The binder covers a mostly helical surface of a PGG domain-containing protein from Malvoideae, where aliphatic and aromatic side chains lie among polar ones.

Target: MEMMNLKPAFARKVNQQGLSPLHIAVKQGHKEMALRFLEMDNDLVRVKGKNGKTPLHFLSEAGNHDGMLDRILEICPQCIQYVPIENRNALHIAVENNRLDVLQVLIRTLWKTDYYREVVNQIDEDGNTALQLAAFHNQPESLNYY

Starting binder: MESKIIAFIVPAIFRIFKKIKKMIKNGKDEKSKKKLLKEIDALIKLAKRQNPSYKKLIPIVEEFKEKVEKIN

A model of the two together, with the target as the first chain:
Amino acid sequence: MEMMNLKPAFARKVNQQGLSPLHIAVKQGHKEMALRFLEMDNDLVRVKGKNGKTPLHFLSEAGNHDGMLDRILEICPQCIQYVPIENRNALHIAVENNRLDVLQVLIRTLWKTDYYREVVNQIDEDGNTALQLAAFHNQPESLNYY
Amino acid sequence: MESKIIAFIVPAIFRIFKKIKKMIKNGKDEKSKKKLLKEIDALIKLAKRQNPSYKKLIPIVEEFKEKVEKIN
């Protein structure tokens, strides 16, 4: 029974799929396990996995499912500023994946911080802000050209 | 249909967000405050008529309404 607890250094390593233990816990919806990792080391929210994605980015793609995203942004409001390699921040990801539960949390974080101009104005590799993606992604393919 | 509403609702939320931030910083007249409250009420009404996932946005829009009401 007295297996040693996972050392903090092991908790920051990513596996061959680019996932740390916290990435795996949030991806699988294991809130209690994720909370245990965060109690061990709050900085685990900042670990970059595959394509530069932190646990925040995985939740922005998958959905919040009540509370895990809120906890991560309480620990690290600055994490809303992080961009993976394609320059798609959490707001871009949430809009592209139609995650309204995530958008609610992101908007509250942006309201409480000074990050909203940077995050809202961030363009991805295609030159689009998250709001531009919202307008294009959620409309029928009715491109106007002459 | 729902795609068209999402394309309208999400930008509208951020447009309202920016208007409130400006109004808090710069002050407002009563005409501008009243117009913004009407815009917020219309968005709440629209969101309430959408599928259940859009109900997740209603609390944040209601918080915005409260913030506008508190502006002197």
């Amino acid at each position: 029974m007295e297996m040693m607890n996972l050392k903090p250094a092991f908790a920051r390593k990513v596996n061959q799929q680019g996932l740390s233990p916290l990435h795996i816990a949030v991806k699988q919806g294991h809130k209690e396990m994720a909370l245990r990792f965060l109690e061990m080391d709050n900085d685990l929210v900042r670990v970059k996995g595959k394509n530069g994605k932190t646990p925040l980015h995985f939740l922005s793609e998958a959905g919040n499912h009540d509370g895990m995203l809120d906890r991560i942004l309480e620990i690290c409001p600055q994490c809303i500023q992080y961009v993976p390699i394609e320059n798609r921040n959490a707001l871009h990801i949430a809009v592209e994946n139609n995650r309204l539960d995530v958008l609610q949390v992101l908007i509250r974080t942006l309201w409480k911080t000074d990050y909203y101009r940077e995050v809202v104005n961030q363009i991805d590799e295609d030159g689009n802000t998250a709001l531009q993606l919202a307008a294009f992604h959620n409309q029928p393919e009715s491109l106007n050209y002459y | 249909m729902e795609s068209k509403i999402i394309a309208f609702i999400v930008p509208a939320i951020f447009r309202i967000f920016k208007k409130i931030k400006k109004m808090i910083k710069n002050g407002k007249d009563e005409k501008s405050k009243k117009k913004l409250l009407k815009e917020i009420d219309a968005l709440i009404k629209l969101a309430k008529r959408q599928n259940p996932s859009y109900k997740k946005l209603i609390p944040i829009v209601e918080e915005f309404k409260e913030k506008v009401e508190k502006i002197n």

All structures here are modeled, so every effect on binding is a prediction. Each design makes replacements in the parent, the best binder so far. Residues numbered up to 72 are the binder's, and higher numbers here are the target's.

## Design 1

Q: In helix 1, Pro11 grazes Ala134 and Phe14 nestles among Leu91, Ile107, Leu110, Val120 and Leu131. Helix 3's Pro59 brushes Gln104 and Arg108. Can P11G, F14L and P59Q be expected to benefit binding?

A: No, they are predicted to be detrimental. Gly11 and Gln59 make only light contact. Leu14 gains a backbone hydrogen bond to Tyr116 but keeps only Leu131 from the hydrophobic cluster, probably being too small to fill it.

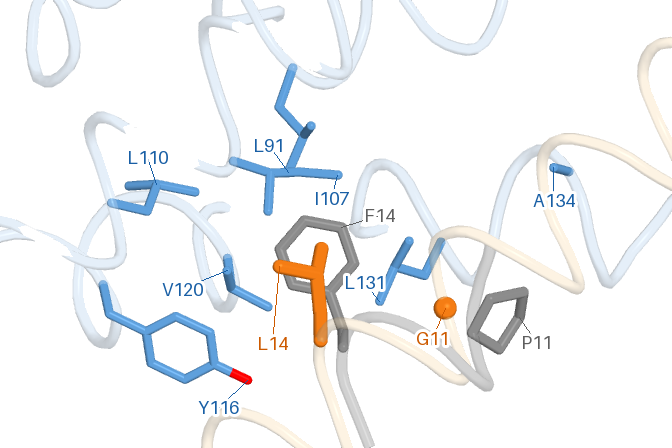
F14L and P11G near Leu91, Ile107, Leu131 and Ala134, with old side chains gray, new ones orange and target residues blue. Here and below, any dashes link polar atoms that lie close in one sampled model; the description keeps to bonds found in a majority of the models.

## Design 2

Q: Ala7 meets Asn138 and Gln139. In helix 3, Lys56 touches Asp101 and hydrogen-bonds through its backbone to Gln104, while Ile60 contacts Ile107 and Arg108. Do A7R, K56A and I60F give the target a stronger predicted partner?

A: No, a far weaker one in the model, with no reliable placement. The larger residues at 7 and 60 may crowd the interface.

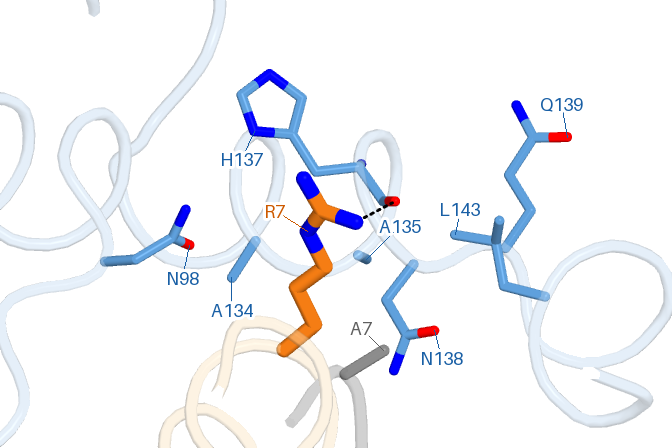
A7R near Asn138 and Gln139.

## Design 3

Q: Phe14 occupies its cluster, the loop's Ser53 skims Leu100, and helix 3's Lys67 rests on Trp111. True or false: F14Y, S53N and K67R boost predicted affinity.

A: False; predicted affinity plunges, and the binding position becomes uncertain. Burying tyrosine's hydroxyl among hydrophobic residues could be costly.

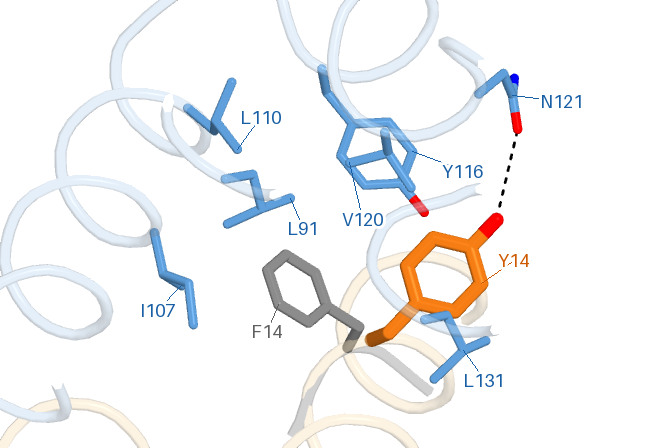
F14Y amid Leu91, Ile107, Val120 and Leu131.

## Design 4

Q: Helix 1's Lys21 lies against Trp111 and Tyr116, hydrogen-bonding to the Trp111 backbone. Leu57 touches Leu100, and Lys67 touches Trp111. Does the K21L, L57N, K67Y variant gain or lose modeled affinity?

A: It loses much of its modeled affinity and finds no dependable fit. Leucine cannot make lysine's side-chain hydrogen bond, and asparagine suits Leu100 poorly; either could matter.

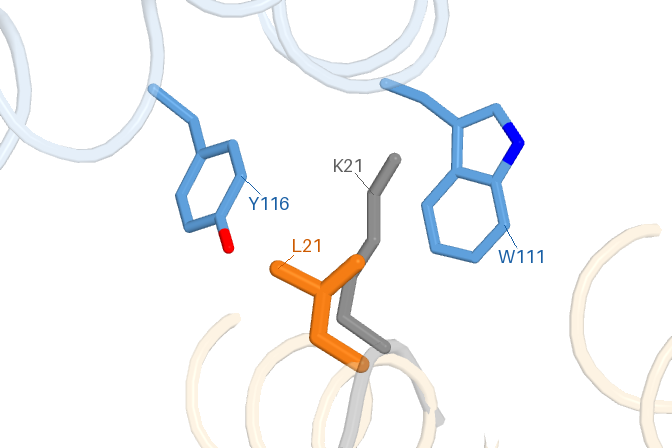
K21L overlaid on the parent's pose beside Trp111 and Tyr116.

## Design 5

Q: In helix 1, Ser3 contacts Asn138 and Lys18 grazes Val120. Pro59 brushes Gln104 and Arg108. Would I regret ordering S3T, K18I and P59Q, going by predicted binding?

A: No, predicted binding improves, and this becomes the parent. Thr3 touches lightly, Ile18 settles against Tyr116, and Gln59 hydrogen-bonds to Gln104. Lys25 also no longer sits near the like-charged Arg117. Any of these may help.

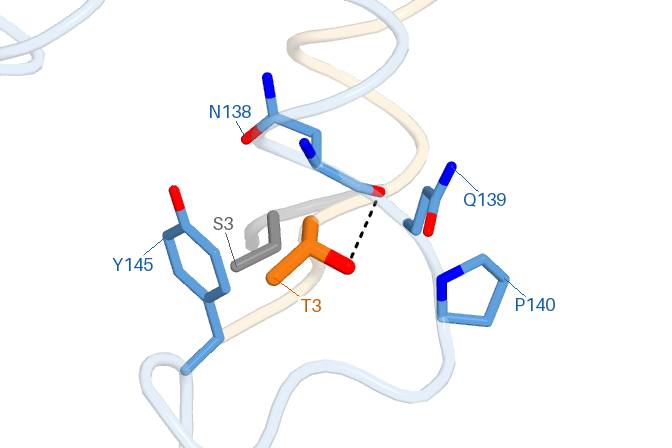
S3T near Asn138, Gln139 and Pro140.

## Design 6

Q: Along helix 1, Thr3 skims Asn138, Gln139 and Pro140, Val10 meets Ala134, and Phe17 contacts Ile107, Leu110, Trp111 and Tyr116. Should T3N, V10A and F17Y benefit modeled binding?

A: No, they are predicted to be highly detrimental, leaving no trustworthy complex. Less bulk at 10 and a hydroxyl at 17 may both undermine hydrophobic packing.

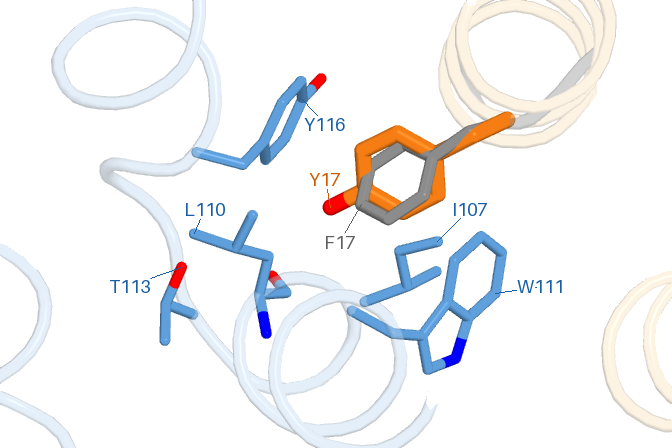
F17Y overlaid on the parent's pose near Ile107, Leu110, Trp111 and Tyr116.

## Design 7

Q: Pro11 grazes Leu131, helix 1's Lys22 has no lasting contact, and Lys56 touches Leu100, Asp101 and Gln104. Do P11Y, K22Y and K56T make a stronger predicted partner?

A: No, a much weaker one by prediction. Tyr11 reaches Leu131 and Ala135, while Tyr22 stays free. Thr56 loses Asp101 and the backbone hydrogen bond, and Phe14 loses Leu110. Bulk at 11 may disturb the neighboring packing.

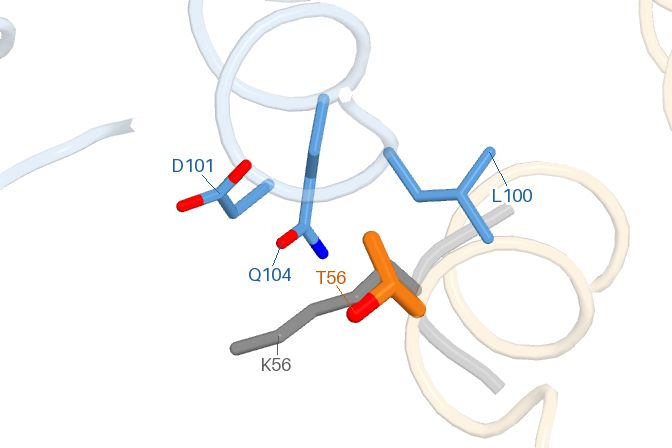
K56T beside Leu100, Asp101 and Gln104.

## Design 8

Q: Phe14 fills its cluster, the loop's Tyr54 rests on Leu100, and helix 3's Glu63 forms a salt bridge with Arg108. True or false: F14Y, Y54N and E63N raise computed affinity.

A: False; computed affinity drops steeply, and docking is uncertain. The hydroxyl at 14 is again suspect, alongside the lost ring at 54 and charge at 63.

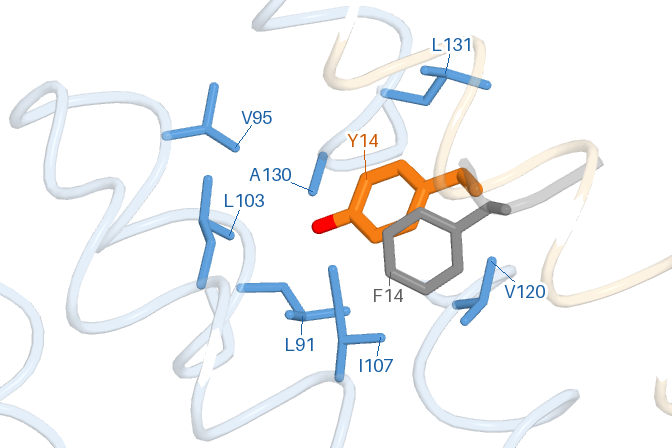
F14Y near Leu91, Val95, Ile107 and Leu131.

## Design 9

Q: Pro11 grazes Leu131, Lys56 lies by Asp101 and Gln104, and Glu63 pairs with Arg108. Does the P11R, K56M, E63D variant gain or lose predicted affinity?

A: It loses predicted affinity. Arg11 reaches Ala135, and Met56 keeps its packing but loses the backbone hydrogen bond. Asp63 makes no lasting contact, probably being too short to reach Arg108.

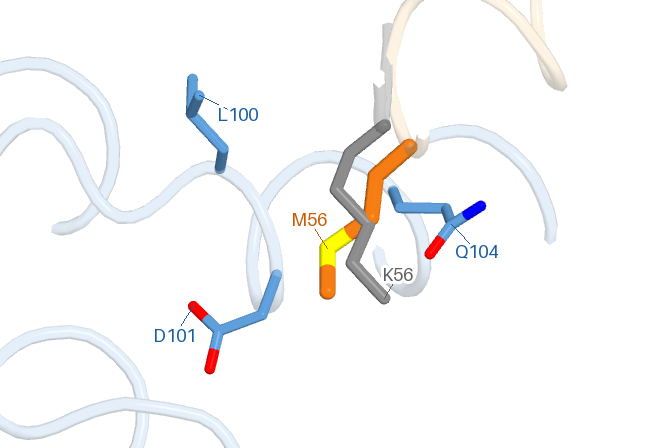
K56M beside Leu100, Asp101 and Gln104.

## Design 10

Q: Helix 1's Ile6 meets Asn138, Phe17 sits by Leu110 and Trp111, and Gln59 hydrogen-bonds to Gln104. Would the model make me regret ordering I6F, F17Y and Q59E?

A: Probably; predicted binding gets much worse, with no convincing arrangement. F17Y recurs from design 6, suggesting an unwelcome hydroxyl, though it is never tested alone.

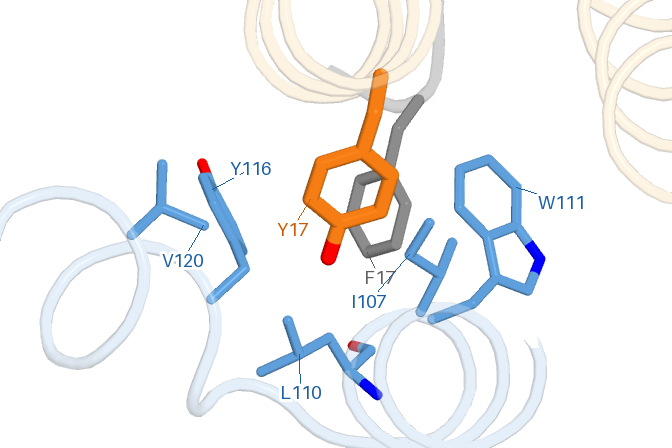
F17Y near Ile107, Leu110, Trp111 and Tyr116.

## Design 11

Q: Helix 1's Lys4 has no lasting contact, Pro11 grazes Leu131, and Ile60 touches Gln104, Ile107 and Arg108. Can K4A, P11G and I60V be expected to benefit binding?

A: Yes, they are predicted to be beneficial, making this the parent. Ala4 skims Ala134, Gly11 still grazes Leu131, and Val60 keeps Gln104 and Ile107. The binder shifts: Thr3 hydrogen-bonds to Asn98, Val10 meets Leu131, and Phe64 meets Ile107. Smaller side chains may allow closer seating. With P11G and P59Q both now retained, F14L looks the likeliest problem in design 1.

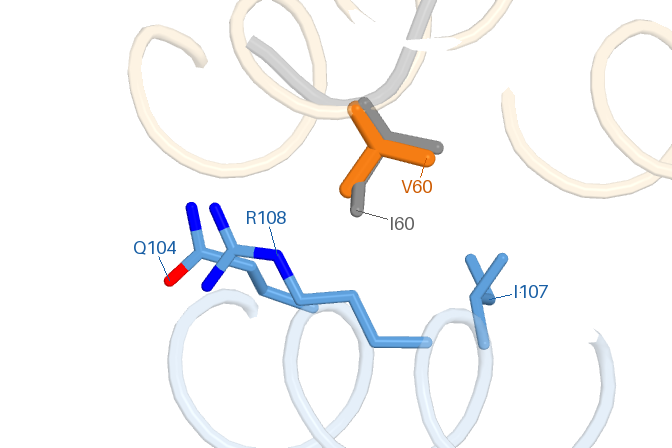
I60V beside Gln104, Ile107 and Arg108.

## Design 12

Q: Phe17 contacts Leu110, Trp111 and Tyr116, while Asp41 in helix 2 and Val61 in helix 3 have no lasting target contact. Do F17M, D41N and V61A make a stronger predicted partner?

A: No, a roughly equivalent one by prediction, so the parent stays. Met17 keeps Trp111 and Tyr116, Ile18 regains Tyr116, and positions 41 and 61 remain uninvolved. Nonpolar methionine apparently can stand in for the ring.

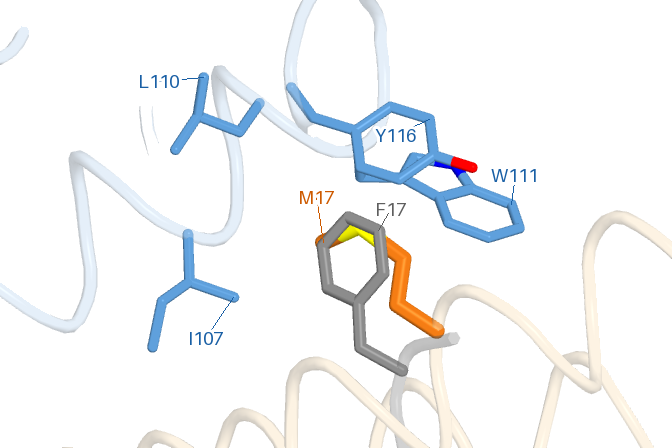
F17M near Leu110, Trp111 and Tyr116.

## Design 13

Q: Thr3 hydrogen-bonds to Asn98 and touches Ala134, Ile6 meets Asn98 and Leu100, and helix 1's Ile20 rests on Trp111. True or false: T3I, I6R and I20R boost modeled affinity.

A: False; modeled affinity falls sharply, and no placement is credible. Removing a hydrogen-bonding hydroxyl and putting charges against hydrophobic residues are plausible causes.

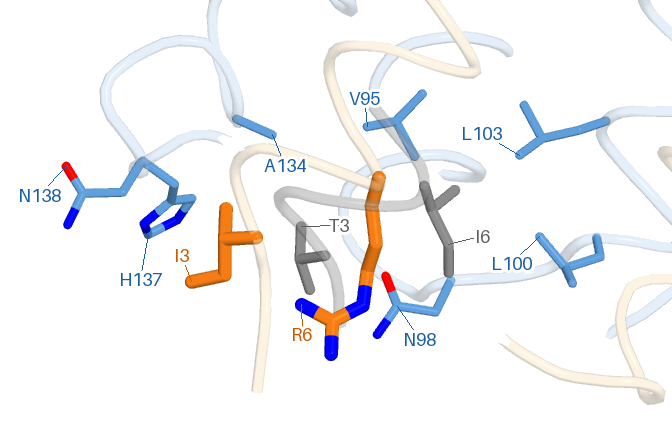
I6R and T3I overlaid on the parent's pose near Asn98, Leu100 and Ala134.

## Design 14

Q: Helix 1's Phe8 has no lasting contact, Phe17 meets Leu110, Trp111 and Tyr116, and Val60 touches Gln104 and Ile107. Does the F8W, F17E, V60Y variant gain or lose predicted affinity?

A: It loses a great deal of predicted affinity, and its position is unresolved. Glutamate probably suits the hydrophobic patch poorly, and Tyr60 may be too large.

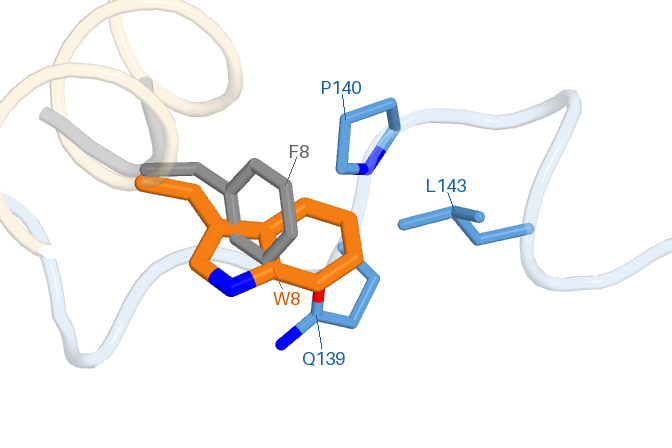
F8W overlaid on the parent's pose near Gln139, Pro140 and Leu143.

## Design 15

Q: Glu2 brushes Asn98, Phe14 occupies its cluster, and helix 2's Gln50 has no lasting contact. Would I regret ordering E2Y, F14Y and Q50S, judging by computed binding?

A: Probably; computed binding gets far worse, with no reliable fit. The other two positions are peripheral, strengthening the case against a hydroxyl at 14.

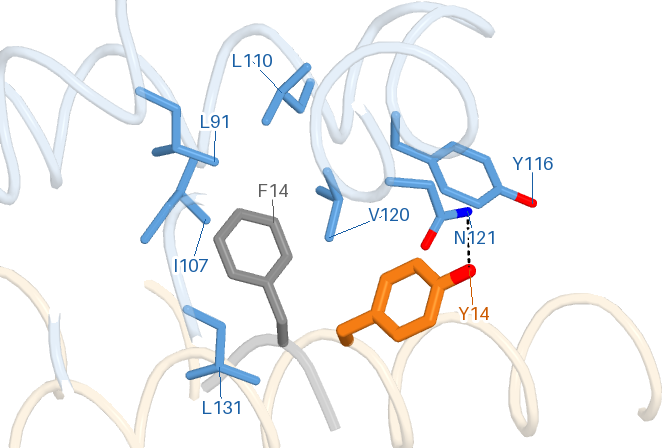
F14Y amid Leu91, Ile107, Leu110 and Leu131.

## Design 16

Q: Gly11 grazes Leu131, Gln50 stays clear of the target, and Val60 meets Gln104 and Ile107. Should G11F, Q50T and V60F benefit predicted binding?

A: No, they are predicted to be strongly detrimental. Phe11 contacts Leu131, Ala134 and Ala135, Phe60 adds Arg108, and Thr50 stays free. However, the binder shifts, losing the Thr3–Asn98 hydrogen bond and the Val10–Leu131 and Ile13–Ile107 contacts. The rings may wedge it out of place.

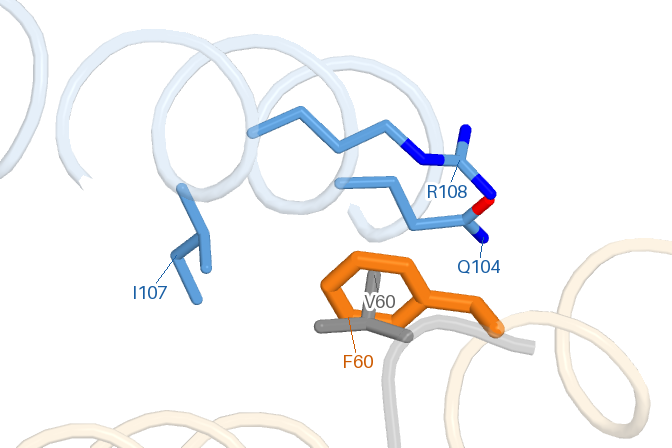
V60F beside Gln104, Ile107 and Arg108.

## What the target wants

Design 11 is the best overall, carrying S3T, K4A, P11G, K18I, P59Q and I60V.

Final binder: METAIIAFIVGAIFRIFIKIKKMIKNGKDEKSKKKLLKEIDALIKLAKRQNPSYKKLIQVVEEFKEKVEKIN

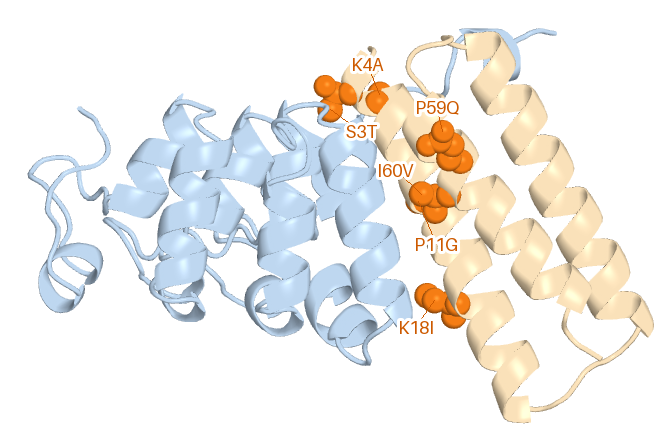
The final complex, with the target pale blue, the binder pale orange and side chains differing from the start as orange spheres.

The predictions favor a hydrophobic center: phenylalanine at 14 among Leu91, Ile107, Leu110, Val120 and Leu131, and phenylalanine or methionine at 17 against Trp111 and Tyr116. Around it, Ile6, Tyr54 and Leu57 cover Leu100, while Ile20, Ile24, Phe64 and Lys67 meet Trp111.

At the rim, the favored design has hydrogen bonds from Thr3 to Asn98, Lys21 to the Trp111 backbone, and both Gln59 and the Lys56 backbone to Gln104, plus the Glu63–Arg108 salt bridge.

Because replacements came in groups, individual effects remain inferences. Still, the predictions favor keeping position 11 small and 60 compact and aliphatic, and avoiding tyrosine at 14 or 17, leucine at 14, charges on hydrophobic patches, and a shorter side chain at 63.